Tuning a minibinder against an MPN domain protein

The target was an MPN domain-containing protein from Acidobacteriota, possibly a single domain of the full protein. Its binding site comprised a helix bearing both hydrophobic residues and arginines, together with a nearby tyrosine-bearing loop.

Target sequence: MTLPRALYRALVEEARHSLPNECCGLLGGHGQAVKEILPAANALSSPTMFEIAPRELFELMRRLRNKQLQLVGIYHSHPAGDNAPSARDRERAYYPEAAYVIVSPAPEAPRPVRAFRLRGQEWDEWEVEVVD

Starting binder, 74 residues: NNPEEAAEIEAELQTLLKKVAAIMYGTATESDADIEQQIKDLVAKAKGAGADELYEIVSDLLEITMDVVRALNQ

This is the structural model for those sequences.
């Protein structure tokens, strides 16, 4: 997955500004190239869970279609600072063409943005290439 | 231009939005084909009512749902 540096910084900043709660949203673009972040409200307002309300999810998908963008990824943050998928993340990760992107707001995270794909019962990690 | 009919279409749209989100989250209890047909029926209802904005919204919902279902069948 390729991620422009400005968008990489925006994801980390959103995760930090949303503390103590999880932030979430969609990543739009083409193939594995991210072009746009589509932030969503976390309907659960929770430090350990996220949900995008059905109406907002639809509006974000309409926005992607209107911009001729594909869904590249679904992102959320882990306020605890880890950036690996939880058991709950696995239960909700069923959209096979989208990357599942975990954002750590921790100031010392060496890799604050990680991307995964669920293959059967296991997570495969994708490389996140930050581009200029 | 029947406000009662437009309100009915809006209520049906909100129900279908929840069903499509359930497809995306893997919690759907109805078949994808049944959900698609319900959306198609609402598109026709919105068109027949002359509810142009609702027709566009529900038509977009149908296209998005077809894309989601296609992705899930890979």
């Amino acid at each position: 997955m390729t991620l422009p540096r400005a968008l990489y910084r925006a994801l980390v900043e959103e995760a930090r500004h949303s503390l103590p709660n999880e932030c979430c949203g969609l990543l739009g673009g083409h193939g594995q190239a991210v072009k746009e972040i589509l932030p969503a409200a976390n309907a659960l307002s929770s430090p350990t869970m996220f949900e995008i309300a059905p109406r907002e999810l639809f509006e974000l998908m309409r926005r992607l279609r209107n911009k001729q963008l594909q869904l590249v990824g679904i992102y959320h943050s882990h306020p605890a600072g880890d950036n690996a998928p939880s058991a709950r993340d696995r239960e909700r990760a069923y959209y096979p063409e989208a990357a599942y992107v975990i954002v750590s707001p921790a100031p010392e995270a060496p890799r604050p943005v990680r991307a995964f794909r669920l293959r059967g019962q296991e997570w495969d990690e994708w490389e996140v290439e930050v581009v200029d | 231009n029947n406000p009662e009919e437009a309100a009915e279409i809006e209520a049906e749209l909100q129900t279908l939005l929840k069903k499509v989100a359930a497809i995306m989250y893997g919690t759907a209890t109805e078949s994808d084909a049944d959900i698609e047909q319900q959306i198609k029926d609402l598109v026709a209802k919105a068109k027949g009512a002359g509810a142009d904005e609702l027709y566009e919204i529900v038509s977009d919902l149908l296209e998005i749902t077809m894309d989601v279902v296609r992705a899930l069948n890979q």

Every structure and binding outcome described here was computed, and none was measured.

The starting binder's first helix lay against target Pro54, Arg55, Leu57, Phe58 and Tyr94. Its third helix ran along target Phe58, Met61, Arg62 and Arg65 and reached the loop from Tyr94 to Glu97. Each candidate made one edit to the template, meaning the best design so far, and was compared with it.

The first candidate carried D60L. Binder Asp60, in the third helix, had rested against target Arg62 and formed a salt bridge with it. Predicted affinity fell sharply, and the edit was dropped. The variant could not be placed reliably on the target. Leucine is close to aspartate in shape but has no charge, so the lost pairing was a likely cause.

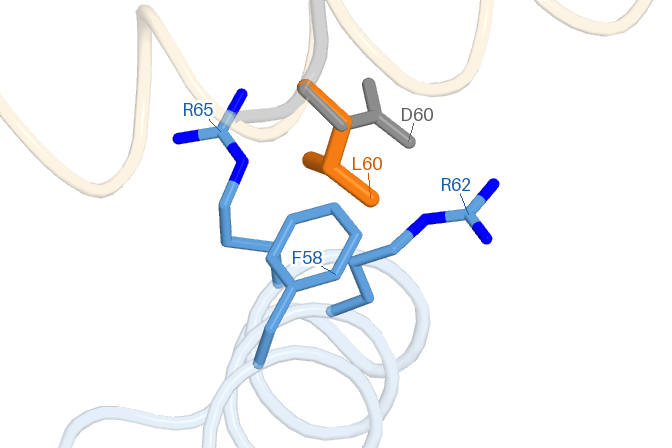
D60L laid onto the template's pose, with the old side chain gray, the new one orange, and target Phe58, Arg62 and Arg65 blue. In every panel, a dashed line is a polar contact in that particular model; the discussion ignores those that don't recur across predictions.

L17Y changed a first-helix leucine that touched target Arg55 and Phe58. Compared with the template, it produced about equivalent predicted binding and was not kept. The tyrosine held both contacts and added target Pro54, while binder Tyr25 reached target Leu57. There seemed to be room for a ring, but little reward for it.

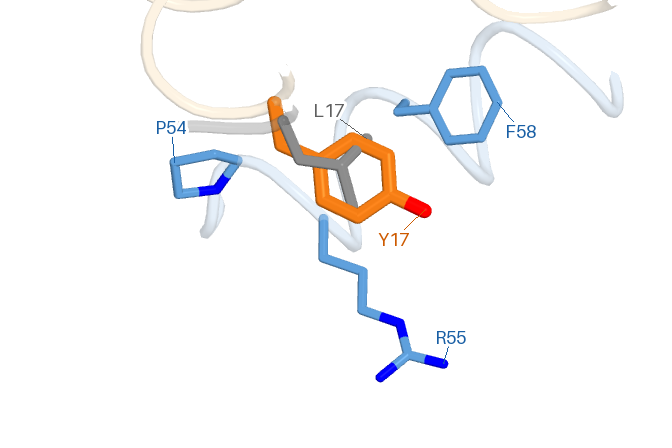
L17Y beside target Pro54, Arg55 and Phe58.

I57L altered a third-helix isoleucine that leaned on target Phe58. Modeling suggested that the binder gained affinity, and this candidate became the template. The new leucine lay against target Arg62, and binder Leu17 picked up target Pro54. Leucine branches farther from the backbone than isoleucine and generally suits helices better, either of which may have improved the fit.

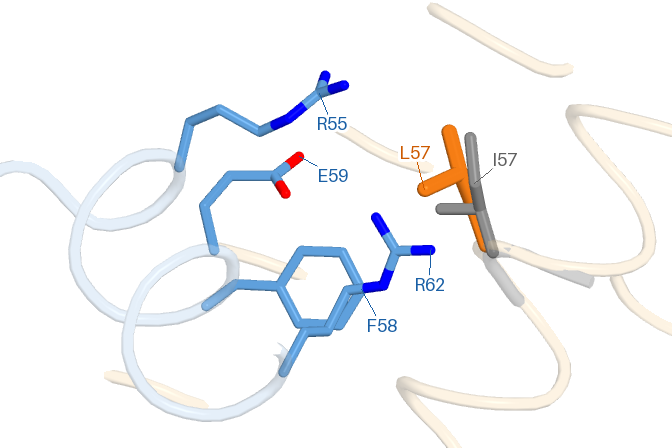
I57L with target Arg55, Phe58, Glu59 and Arg62.

L61I made the opposite swap one turn along, where binder Leu61 also touched target Phe58. Introducing it gave much looser predicted binding, so the leucine stayed. Ile61 still met the same ring, and the contacts alone did not explain the loss. Branching next to the backbone may have strained the helix or its packing.

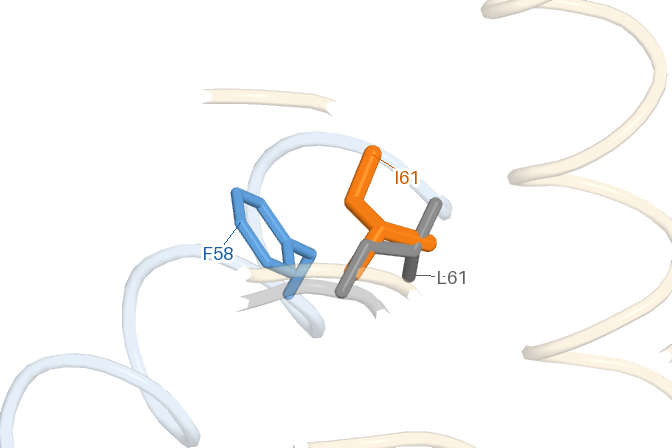
L61I next to target Phe58.

G26I replaced a binder loop glycine that only grazed target Tyr94. The prediction was a large regression from the template, and the edit was discarded. No dependable bound arrangement emerged. Glycine can adopt backbone angles that isoleucine cannot, so the loop may have needed that freedom, or simply lacked room for a side chain.

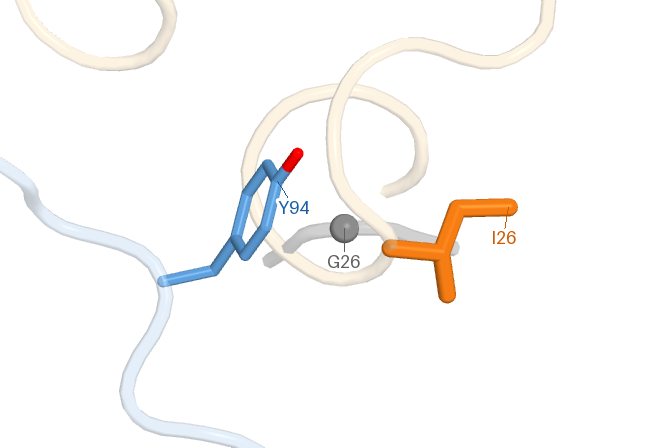
G26I overlaid on the template's pose near target Tyr94.

D67R reversed the charge of binder Asp67, a third-helix residue salt-bridged to target Arg65. Predicted affinity dropped steeply, and the template stood. The model offered no trustworthy complex to inspect, but replacing an attraction with two neighboring positive charges was a plausible cause.

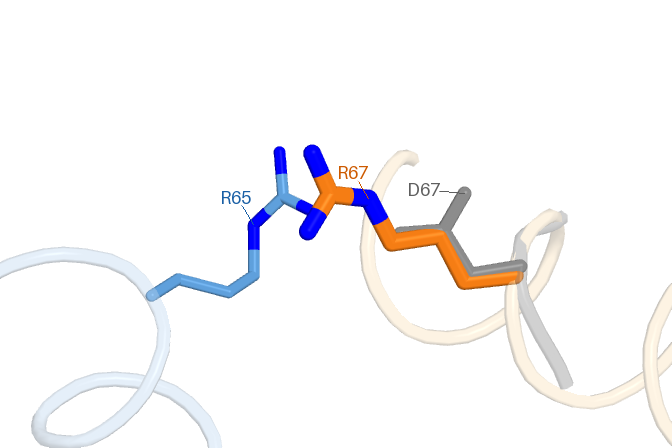
D67R superimposed on the template's pose beside target Arg65.

L17E put an acid in place of binder Leu17, which now touched target Pro54, Arg55 and Phe58. Set against the template, it yielded similar computed binding and was not adopted. Glu17 kept all three neighbors and formed a salt bridge with target Arg55. The cost of drawing a charge out of water may have canceled the benefit of pairing it.

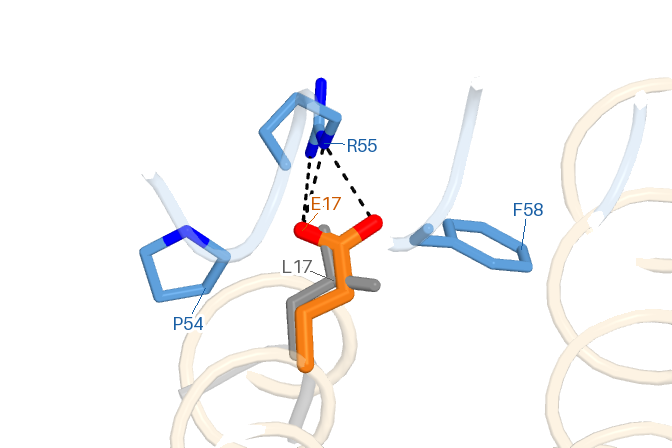
L17E among target Pro54, Arg55 and Phe58.

D67W placed a large aromatic group where binder Asp67 paired with target Arg65. In the model the binder lost affinity, so the aspartate remained. Trp67 lay against target Met61 and Arg65, and binder Asp60 took up a salt bridge with that arginine. The added packing apparently did not repay the loss of the acid, though a neutral ring cost less than a positive charge had.

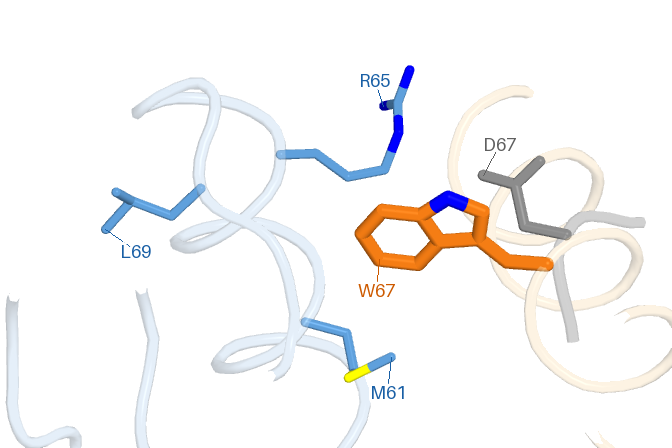
D67W with target Met61, Arg65 and Leu69.

D60Y replaced binder Asp60, which in this template touched target Phe58 as well as pairing with Arg62. With the tyrosine in place, predicted binding was far looser, and the edit was set aside. The variant's position on the target was uncertain. As with leucine here, removing the negative charge was the simplest explanation, perhaps compounded by bulk.

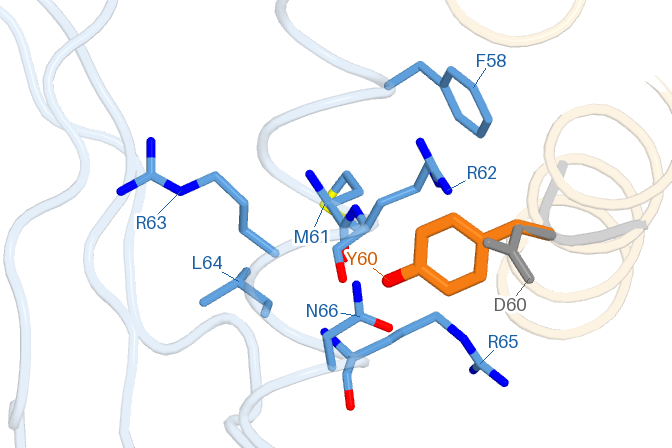
D60Y laid onto the template's pose, with target residues including Phe58, Met61, Arg62 and Arg65.

V20F enlarged binder Val20, a first-helix residue with no consistent target contact. The computed result was an improvement on the template, and the edit was carried forward. Phe20 reached target Leu57 and Phe58, probably covering hydrophobic surface that valine was too short to touch. Meanwhile, target Arg65 exchanged its salt bridge with binder Asp67 for one with Asp60.

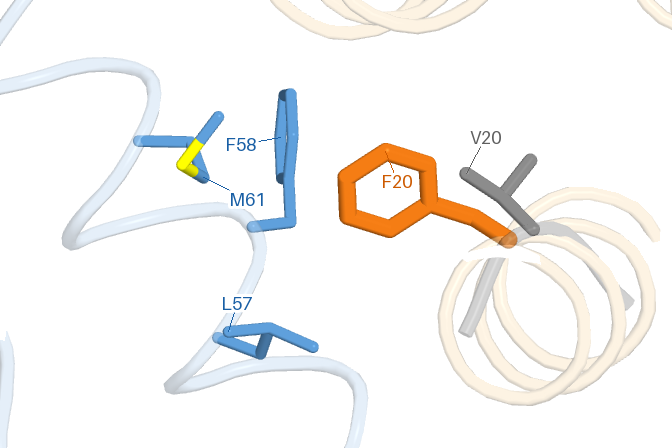
V20F beside target Leu57, Phe58 and Met61.

E56H changed binder Glu56, in the third helix, which made no lasting contact with the target. Predicted affinity stayed about the same, and the glutamate was retained. His56 did not engage the target either, which probably explained the indifference. Binder Asp60 lost its bridge to target Arg65, and binder Leu72 its contact with target Tyr94, at no evident cost.

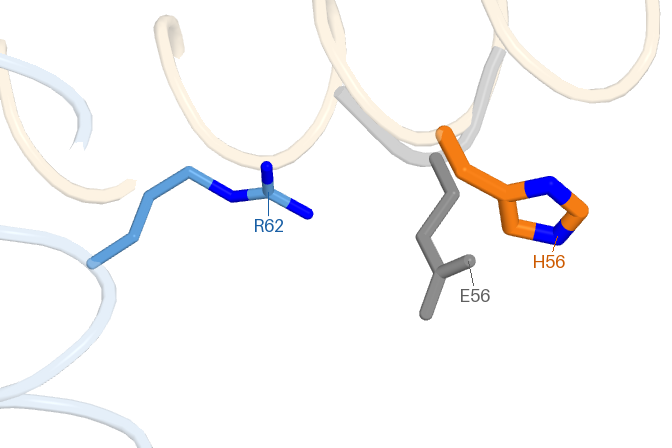
E56H shown with target Arg62.

L17E was then tried on the template containing Phe20, where binder Leu17 still touched target Pro54, Arg55 and Phe58. It produced roughly equivalent modeled binding and was left out. Glu17 again kept those contacts and paired with target Arg55. Binder Phe20 shifted from target Phe58 to Met61, while binder Met24 lost touch with that methionine. Once more, the extra salt bridge seemed to bring no net benefit.

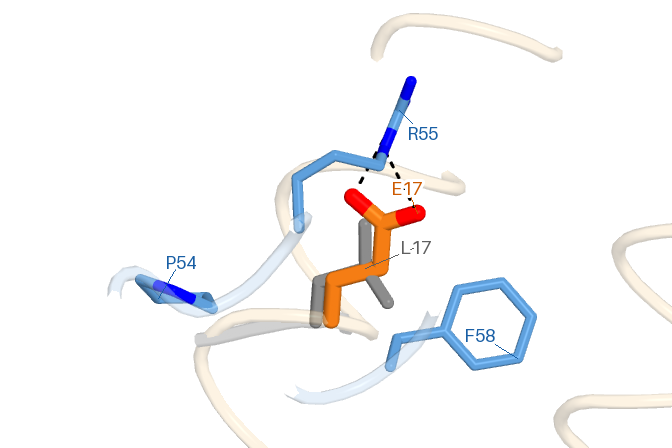
L17E with target Pro54, Arg55 and Phe58.

F20I removed the ring through which binder Phe20 met target Leu57 and Phe58. Modeling suggested a large loss of affinity, so the phenylalanine stayed. Ile20 made no sustained target contact, and the bridge to target Arg65 moved back from binder Asp60 to Asp67. This resembled the earlier valine, suggesting that a hydrophobic side chain here also needed reach.

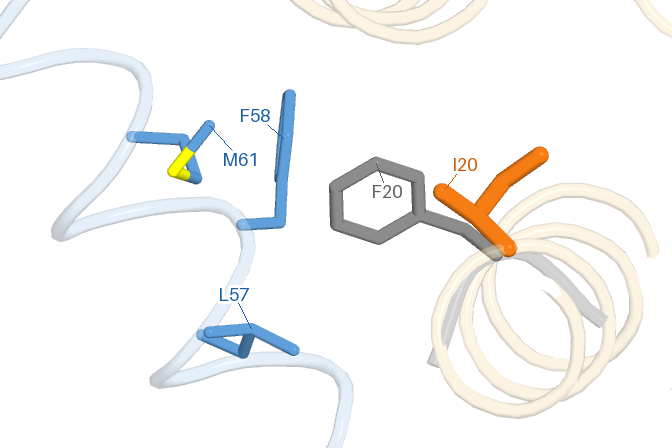
F20I near target Leu57, Phe58 and Met61.

L61W enlarged binder Leu61, which sat against target Phe58. Introducing it led to far weaker predicted binding, and the template was unchanged. No convincing complex was obtained. Taken with the isoleucine result, this pointed to a snug space fitted to leucine's shape.

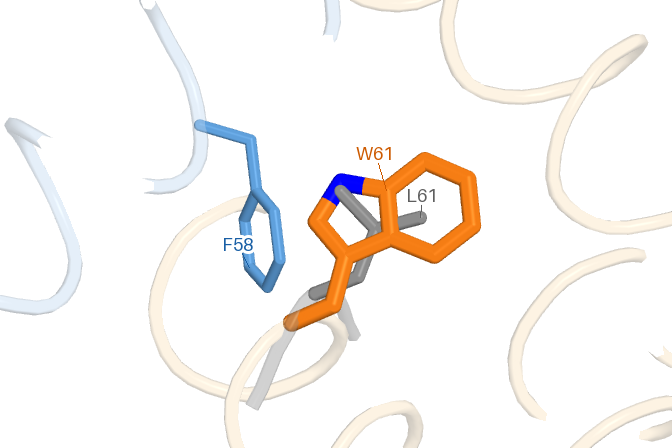
L61W alongside target Phe58.

D60Y was tried again, now that binder Asp60 touched target Phe58 and bridged both Arg62 and Arg65. The predicted outcome was a severe regression from the template, and the aspartate was kept. The binding mode was again unresolved, consistent with a need for negative charge beside these arginines.

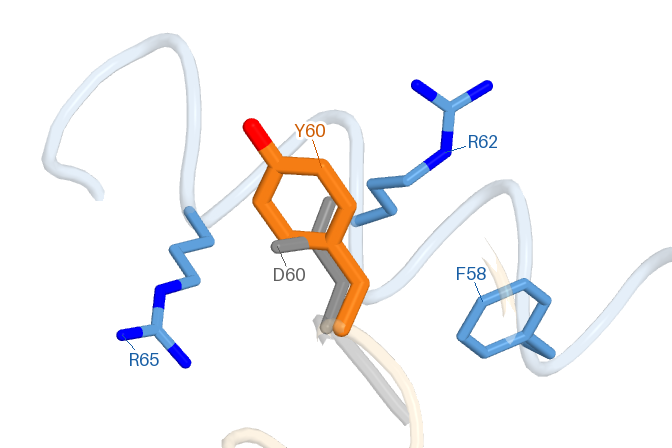
D60Y with target Phe58, Arg62 and Arg65.

Y25R changed the end of the first helix, where binder Tyr25 touched target Glu51, Leu57 and Arg92 and hydrogen-bonded to the backbone of Ile52. Predicted affinity went up, and this candidate became the template. Arg25 lay against target Tyr94, despite coming close to the positive charge of target Arg92. Binder Met24 gained a backbone-to-backbone hydrogen bond with target Tyr95, while binder Leu72 lost contact with Tyr94. Better seating against the target loop may have outweighed the repulsion and the lost contacts.

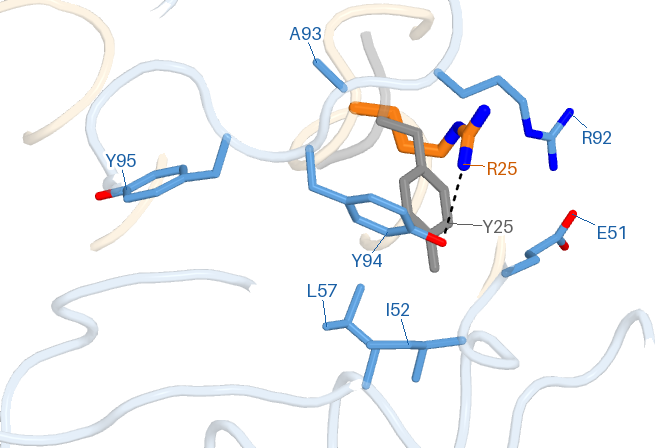
Y25R with target residues including Glu51, Ile52, Arg92, Tyr94 and Tyr95.

L72K put a charge near the end of the third helix, where binder Leu72 rested on target Tyr95 and Pro96. Relative to the template, it gave comparable predicted binding and was not taken up. Lys72 only brushed Tyr95, but binder Ala71 gained contact with that ring, and binder Arg25 formed a salt bridge with target Glu51. These gains may have balanced the lost packing.

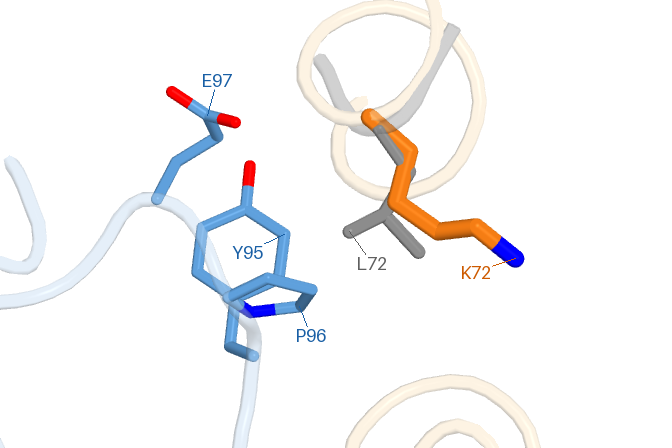
L72K beside target Tyr95, Pro96 and Glu97.

The best design overall combined I57L, V20F and Y25R. It ranked far above the start in predicted binding, and its interface was modeled with confidence.

Final binder: NNPEEAAEIEAELQTLLKKFAAIMRGTATESDADIEQQIKDLVAKAKGAGADELYELVSDLLEITMDVVRALNQ

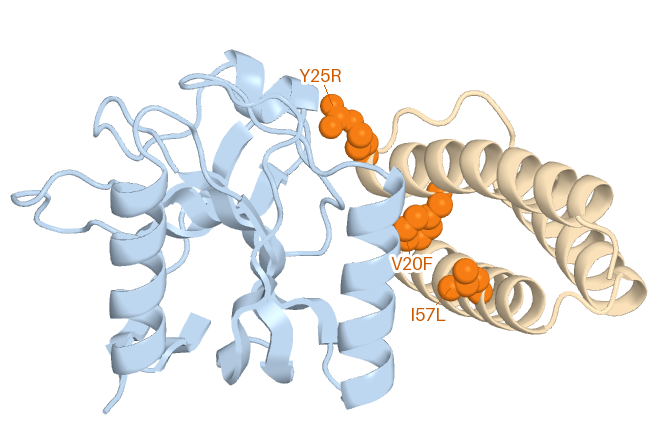
The final complex, with the target pale blue, the binder pale orange, and side chains that differ from the start as orange spheres.

The predictions favored a binder that surrounded target Leu57, Phe58 and Met61 with well-fitted hydrophobic side chains. That meant phenylalanine rather than valine or isoleucine at binder position 20, and leucine at positions 57 and 61. Binder Met24 and Ile64 also covered this patch, though neither was varied. At the target loop, arginine was preferred to tyrosine at binder position 25, lying on Tyr94 beside a backbone hydrogen bond to Tyr95.

Facing target Arg62 and Arg65, the predictions favored acids, above all binder Asp60. Binder Asp67 also beat both its replacements, although its salt bridge was absent from the final model. Binder positions 17, 56 and 72 tolerated the substitutions tried, and an added contact or salt bridge did not by itself raise predicted affinity. The changes to avoid in the binder were removing the acid at 60, placing a positive or bulky residue at 67, shortening Phe20, reshaping Leu61, and putting a large branched side chain in place of Gly26.